Engineer: The target is a pyridoxamine 5'-phosphate oxidase N-terminal domain-containing protein from Cnuibacter physcomitrellae.

Target sequence: MRARTFEELGRERYVALTTYRRSGVAVTTPVWIVADGDDLLVVTGAQTGKAKRIRHTPRVTLRGSTVRGRVNERMDSTEGHAEIVTDEAGMAAAERAFREKYGWQFAASAVVENALVRDEAAGRILLRIRPA

Starting minibinder: HETVAERKRRVVEIAADRFRELLRGVAPERWLEMAREYAEGGLYPLRYYLEEVEGVPVDPDELLSLFRNRLLEVIREQ

Predicted structure:
């Protein structure tokens, strides 16, 4: 099967994002995603394993996902390079883009996440994923 | 020890308690729509927490049904 382009991935509601441990072991999680020009944006918790793994291994792979984030393992993957974006203006722009794409569900996701994670300092981070 | 089903319900209840608090600021005729959006938007962090923090494998469709049904019960309790 053909790997999807970043443009095609940015139109998906859920994408399976694979990040890597230093050992090379792959860890795959479903994420919400938006396109930003030639890039893709993902918002995730700051203290998640994704953030830790990207800091030492910026290579990621992306695969289309089924409804509600089920991974379709038969789909080909697309390579990318992730960086953590920390600037406030970039975060604000991403939040607007996620709000446009996901509506009130994006706000609800934050409320539920905060209810489950007691450490408010953990916060959220923005990942920018560029084509390999 | 806590069963998988009991753990799912406990974690869902944490999110449902927060939903209950939010209802008080919203007109009742909007509560069903709010429950739908809260369940769908909250599914992701709920699934993440169960799978990655609690070590509980979940079927997303089953979890959504459990979560939505609990939110509907919360509305009826008001």
């Amino acid at each position: 099967m053909r790997a999807r382009t970043f443009e095609e991935l940015g139109r998906e509601r859920y994408v399976a994002l694979t990040t890597y441990r230093r050992s090379g072991v792959a860890v795959t999680t479903p994420v919400w995603i938006v396109a930003d020009g030639d890039d893709l944006l993902v918002v995730t918790g700051a203290q998640t394993g994704k953030a830790k793994r990207i800091r030492h291994t910026p290579r990621v792979t992306l695969r289309g996902s089924t409804v509600r984030g089920r991974v379709n393992e038969r789909m080909d993957s697309t390579e990318g390079h992730a960086e953590i974006v920390t600037d406030e203006a970039g975060m604000a722009a991403a939040e607007r883009a996620f709000r446009e794409k996901y509506g009130w569900q994006f706000a609800a996701s934050a409320v539920v996440e905060n209810a489950l994670v007691r450490d408010e300092a953990a916060g959220r981070i923005l990942l920018r994923i560029r084509p390999a | 020890h806590e069963t998988v089903a009991e753990r799912k319900r406990r974690v869902v209840e944490i999110a449902a308690d927060r939903f209950r608090e939010l209802l008080r600021g919203v007109a009742p005729e909007r509560w069903l729509e709010m429950a739908r959006e809260y369940a769908e938007g909250g599914l992701y962090p709920l699934r993440y927490y169960l799978e990655e923090v609690e070590g509980v494998p979940v079927d997303p469709d089953e979890l959504l049904s459990l979560f939505r049904n609990r939110l509907l019960e919360v509305i009826r309790e008001q």

Analyst: All structures here are computed, so every effect on binding is a prediction, not a measurement.

Engineer: Do E37A, Y38F and P45A, in the binder's second helix, make it stick better?

Analyst: Yes, predicted binding improves, and this variant becomes the parent. Ala37 gives up a hydrogen bond to target Gln105, Phe38 adds contact with target Trp104, and Ala45 keeps proline's place against target Ser109, Val112 and Glu113. Binder Tyr44 gains a hydrogen bond to the backbone of target Trp32. Removing proline may steady the helix, but no swap is tested alone.

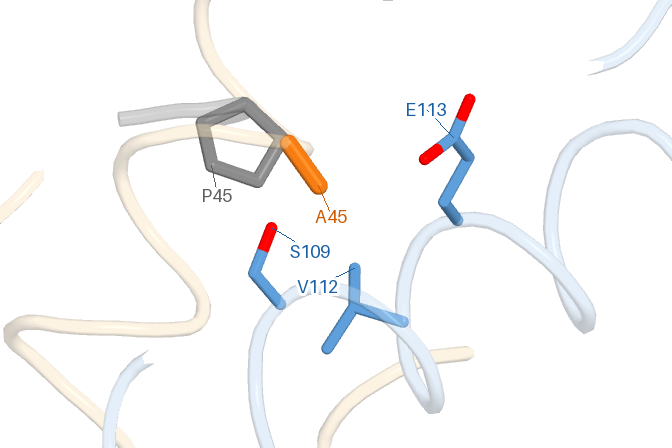
P45A beside target Ser109, Val112 and Glu113, with the old side chain gray, the new one orange and target residues blue. The close-ups each come from a single predicted structure, whose polar contacts are dashed; the text follows the consensus of the predictions, so the two can differ.

Engineer: I need something at least as good as the parent. Does G41Y clear that bar?

Analyst: No, it is predicted to fall far short. Binder Gly41 only grazes target Trp32, Gln105, Ala108 and Ser109, and with tyrosine no reliable bound arrangement emerges. There is probably no room for a ring.

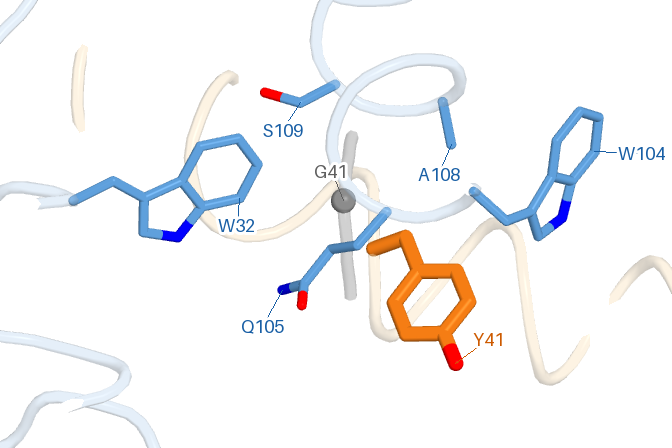
G41Y with target Trp32, Trp104, Gln105, Ala108 and Ser109.

Engineer: Does Y48E strengthen or weaken the modeled complex?

Analyst: It strengthens it, and the swap is kept. Tyrosine rested against target Thr48 and Glu113. Glutamate hydrogen-bonds to target Thr44 and the Gly45 backbone and forms a salt bridge with Lys50, so this spot seems to suit a polar group. One helical turn along, binder Glu52 gains bonds to target Gly49, Lys50 and Arg53.

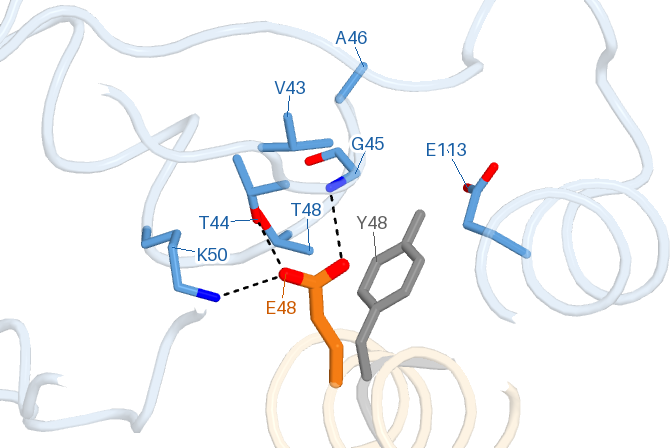
Y48E with target Thr44, Gly45, Thr48, Lys50 and Glu113.

Engineer: Would G42A be expected to bind weaker or stronger?

Analyst: Stronger, most likely, so it joins the parent. Like glycine, alanine only brushes target Ala108, Ser109 and Val112, but it may stiffen the helix. The binder's first helix also shifts its contacts, with Arg7 reaching target Leu116 and Val11 reaching target Val112.

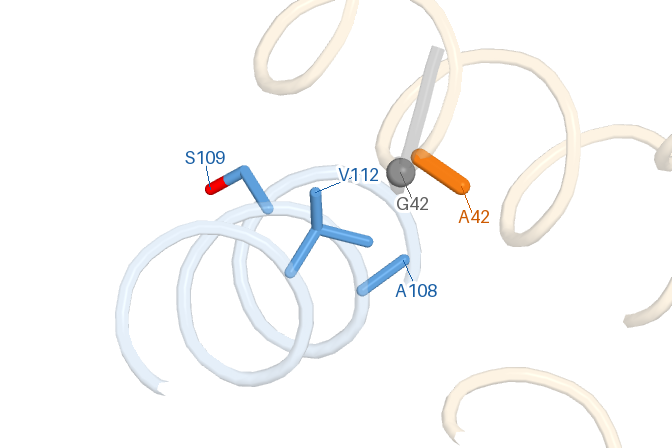
G42A with target Ala108, Ser109 and Val112.

Engineer: Does E52K compromise predicted binding?

Analyst: Yes, severely, so the parent stays. Binder Glu52 forms salt bridges with target Lys50 and Arg53 and hydrogen bonds with the Gly49 and Lys50 backbone. Lysine loses them all, touching only target Thr29 and Thr48. Its positive charge is presumably unwelcome here.

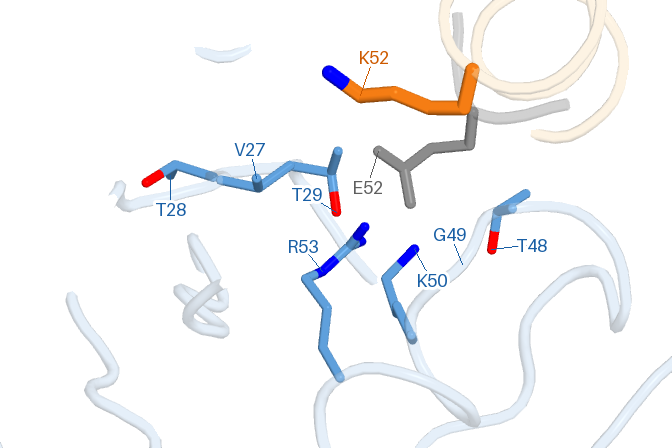
E52K with target Thr29, Thr48, Gly49, Lys50 and Arg53.

Engineer: Does F38W improve the binder's grip?

Analyst: No, predicted binding is far worse. Phenylalanine lies against target Ala107 and Ala108, while tryptophan meets Ala108, Val111 and Val112. Binder Leu22 loses target Trp104, and binder Arg10 loses its hydrogen bond to target Ala115. The larger ring may displace the first helix.

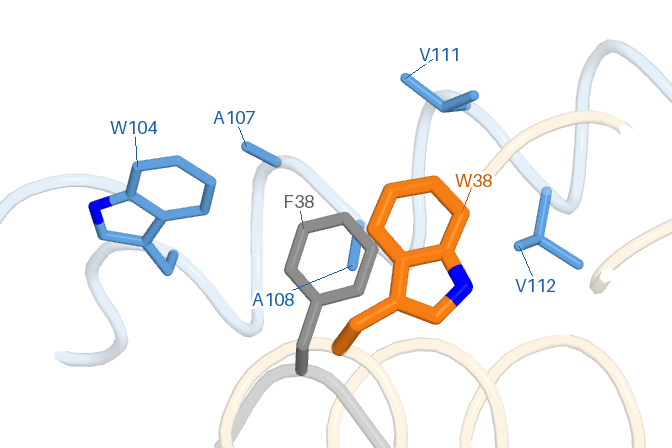
F38W with target Trp104, Ala107, Ala108, Val111 and Val112.

Engineer: Is A42F at least the parent's equal?

Analyst: Yes, it matches it in the predictions, though the parent keeps alanine. Phenylalanine settles against target Val112, which alanine only skims. There seems to be room here, but no reward for filling it.

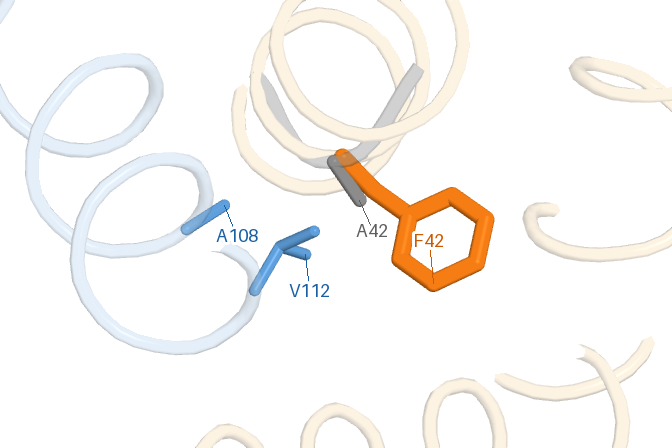
A42F with target Ala108 and Val112.

Engineer: Does Y44W make for a stronger or weaker complex?

Analyst: A weaker one, as modeled. Binder Tyr44 nestles against target Tyr14, Val31 and Trp32. Tryptophan loses Val31 and the hydrogen bond to the Trp32 backbone, perhaps because its double ring fits poorly.

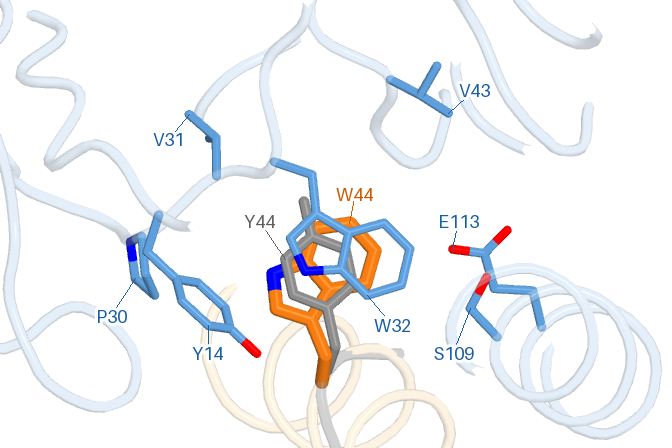
Y44W with target Tyr14, Pro30, Val31 and Trp32.

Engineer: Would a variant with E40L, L43I and Y49L bind weaker or stronger?

Analyst: Weaker is the prediction. Leu40 cannot keep glutamate's salt bridge to target Arg68 or its hydrogen bond to Gln105. Ile43 also loses target Arg68, while Leu49 still touches target Leu116. Letting go of Arg68 may contribute, but the effects cannot be separated.

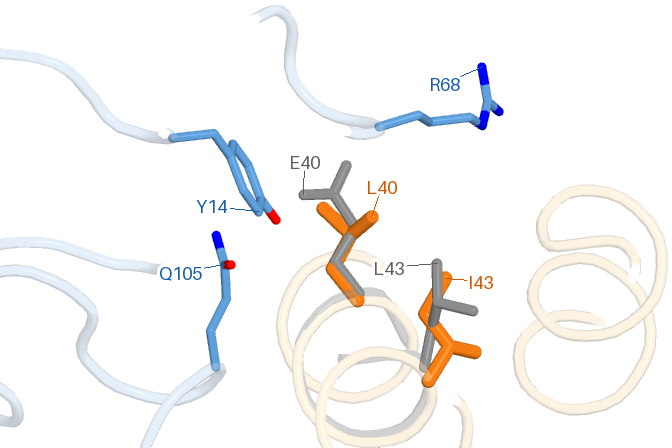
E40L and L43I with target Tyr14, Arg68 and Gln105.

Engineer: Do M34H, L46I and E48Q compromise binding?

Analyst: Yes, the predicted loss is large. His34 retains contact with target Trp104, but Ile46 scarcely reaches target Leu116, where leucine sat. Gln48 trades the salt bridge with target Lys50 for a hydrogen bond and loses target Thr44. The first helix shifts too, and no single cause is clear.

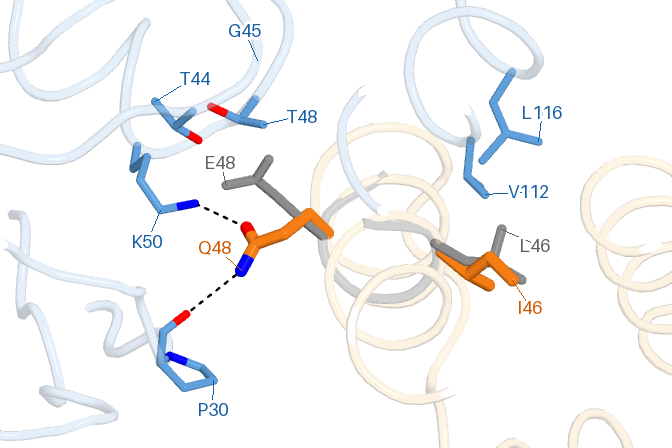
E48Q and L46I with target Pro30, Thr44, Lys50, Val112 and Leu116.

Engineer: Do A15G, A37V and E52R help the binder stick?

Analyst: No, computed binding is much worse. Gly15, in the first helix, has little target contact, as did alanine, and Val37 gains packing against target Trp104 and Gln105. Arg52 abandons glutamate's whole network and touches only target Gln47. That echoes E52K, making it the likeliest cause.

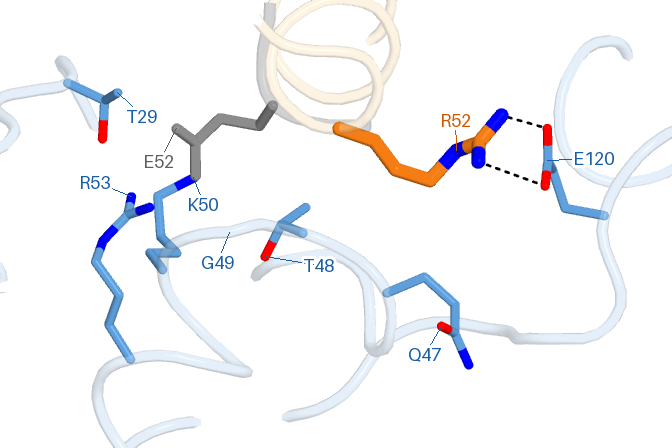
E52R with target Gln47, Gly49, Lys50 and Arg53.

Engineer: Does the L43Q, A45E and E52T variant measure up to the parent?

Analyst: No, it is expected to fall far below it. Gln43 loses target Arg68, and Thr52 has no lasting target contact. Glu45 hydrogen-bonds to target Ser109 but brings its negative charge near target Glu113. Repulsion and the missing salt bridges could both matter.

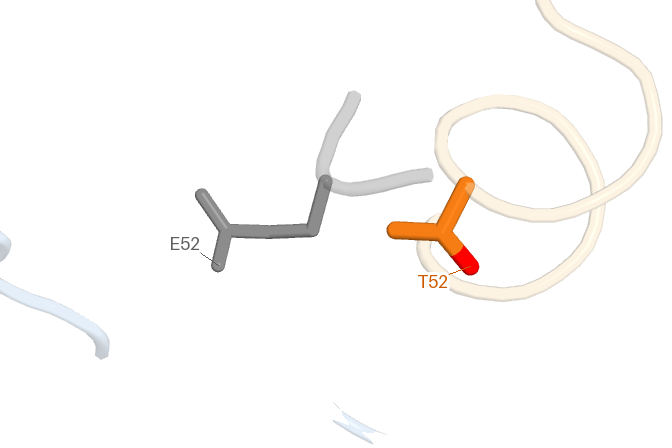
E52T, with the old binder overlaid on the new pose and no target residue near enough to draw.

Engineer: Do L22T, F38Y and L46F strengthen or weaken the complex?

Analyst: Neither, by prediction, so the parent stands. Thr22 releases target Trp104, but binder Arg30 and Glu33 now meet it. Tyr38 keeps target Ala108 while losing Ala107, and Phe46 adds target Val112 to Leu116. Gains and losses may balance.

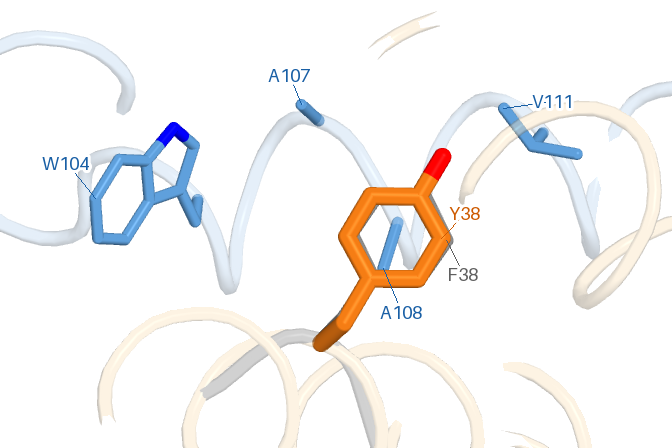
F38Y with target Trp104, Ala107, Ala108 and Val111.

Engineer: Would E52D bind weaker or stronger?

Analyst: Probably neither: they are modeled as roughly equal, and glutamate stays. Though shorter, aspartate preserves the salt bridges to target Lys50 and Arg53 and the backbone hydrogen bonds. The carboxylate appears to matter more than the length.

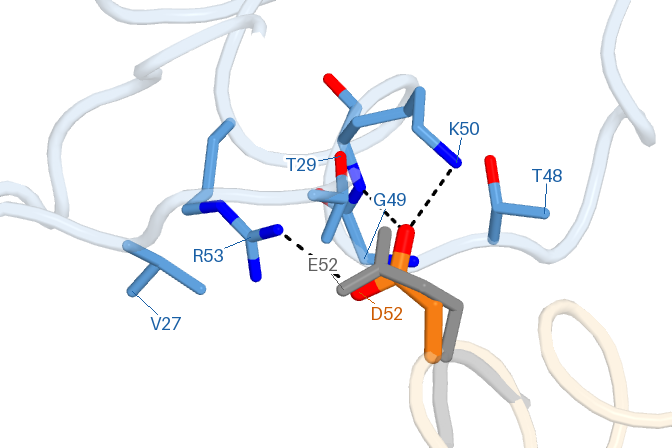
E52D with target Thr29, Gly49, Lys50 and Arg53.

Engineer: Do A37V, Y49W and E52K cost any predicted binding?

Analyst: Yes, a great deal. Val37 touches target Trp104, and Trp49 stays against target Leu116. Lys52 finds a salt bridge with target Glu120, but loses Lys50 and Arg53. Since E52K alone is so damaging, this says little about the other swaps.

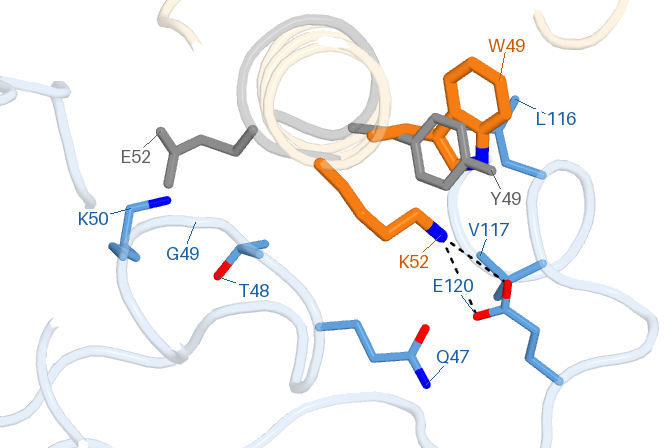
E52K and Y49W with target Gln47, Lys50, Leu116 and Glu120.

Engineer: Do F38I, E48N and Y49E make the binder stick better?

Analyst: No, predicted binding stays about level, and the parent is unchanged. Ile38 keeps target Ala108, and Glu49 keeps target Leu116. Asn48 hydrogen-bonds to target Lys50 in place of the salt bridge, without putting a like charge near target Glu113. In this combination, binder position 48 manages without a charge, and position 38 without a ring.

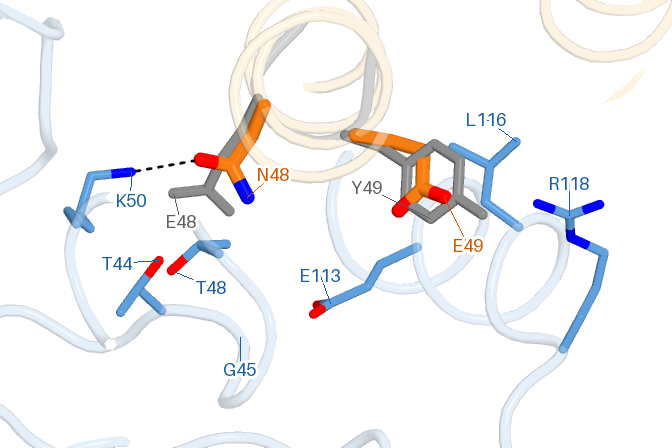
E48N and Y49E with target Thr44, Lys50, Glu113 and Leu116.

Engineer: Does the W31Y, A37E and Y44H variant reach the parent's level?

Analyst: Yes, it is predicted to match the parent, without replacing it. Binder position 31 has no stable target contact either way, and Glu37 restores the hydrogen bond to target Gln105. His44 loses tyrosine's hydrogen bond but keeps target Tyr14, Val31 and Trp32. That suggests tryptophan's trouble here is shape more than the missing bond.

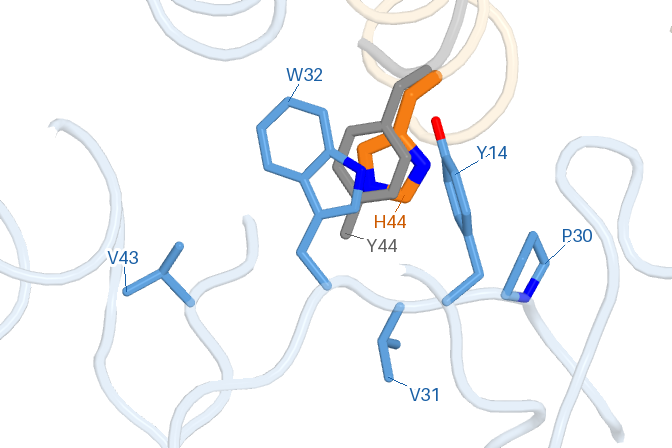
Y44H with target Tyr14, Pro30, Val31 and Trp32.

Engineer: Does I14A strengthen or weaken the complex?

Analyst: Neither, in the models, so isoleucine stays. It rests on target Ala115 from the first helix, whereas alanine only grazes target Val111 and Ala115. This contact seems dispensable.

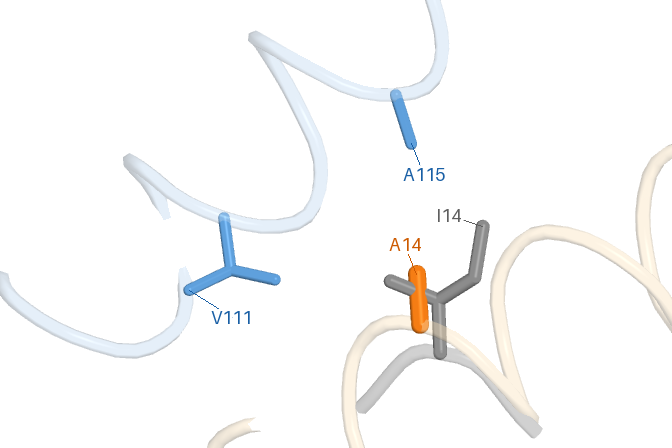
I14A with target Val111 and Ala115.

Engineer: Which design is best overall, and what does this target want?

Analyst: The parent carrying E37A, Y38F, G42A, P45A and Y48E, which is predicted to bind far better than the start, with a confidently modeled interface.

Final sequence: HETVAERKRRVVEIAADRFRELLRGVAPERWLEMARAFAEGALYALREYLEEVEGVPVDPDELLSLFRNRLLEVIREQ

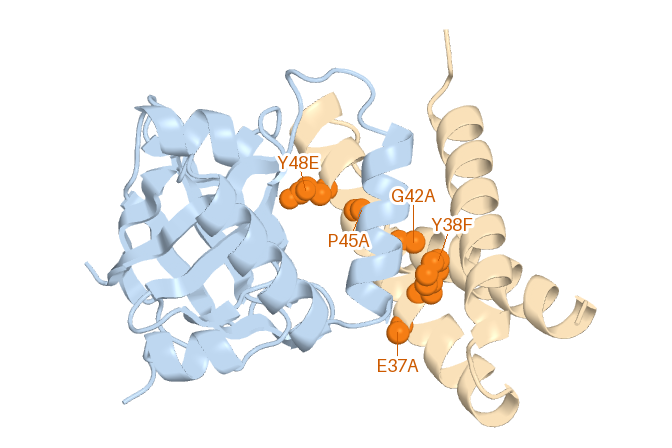
The whole final complex, with the target pale blue, the binder pale orange and side chains that differ from the start as orange spheres.

Analyst: The predictions favor an interface carried by the binder's second helix. The clearest preference is glutamate or aspartate at binder position 52, facing target Lys50 and Arg53. Position 48 suits a polar partner for target Lys50, with glutamate the best supported. Position 44 suits a single ring against target Tyr14, Val31 and Trp32, and position 38 a hydrophobic side chain smaller than tryptophan against target Ala108.

They also favor keeping binder Gly41, with alanine at 42 and 45, although phenylalanine is tolerated at 42. Binder Glu40 and Leu43 against target Arg68, and binder Leu46 against target Leu116, look worth keeping, though that evidence comes only from combined swaps. They argue against a positive charge at 52, a bulky ring at 41 and tryptophan at 38 or 44.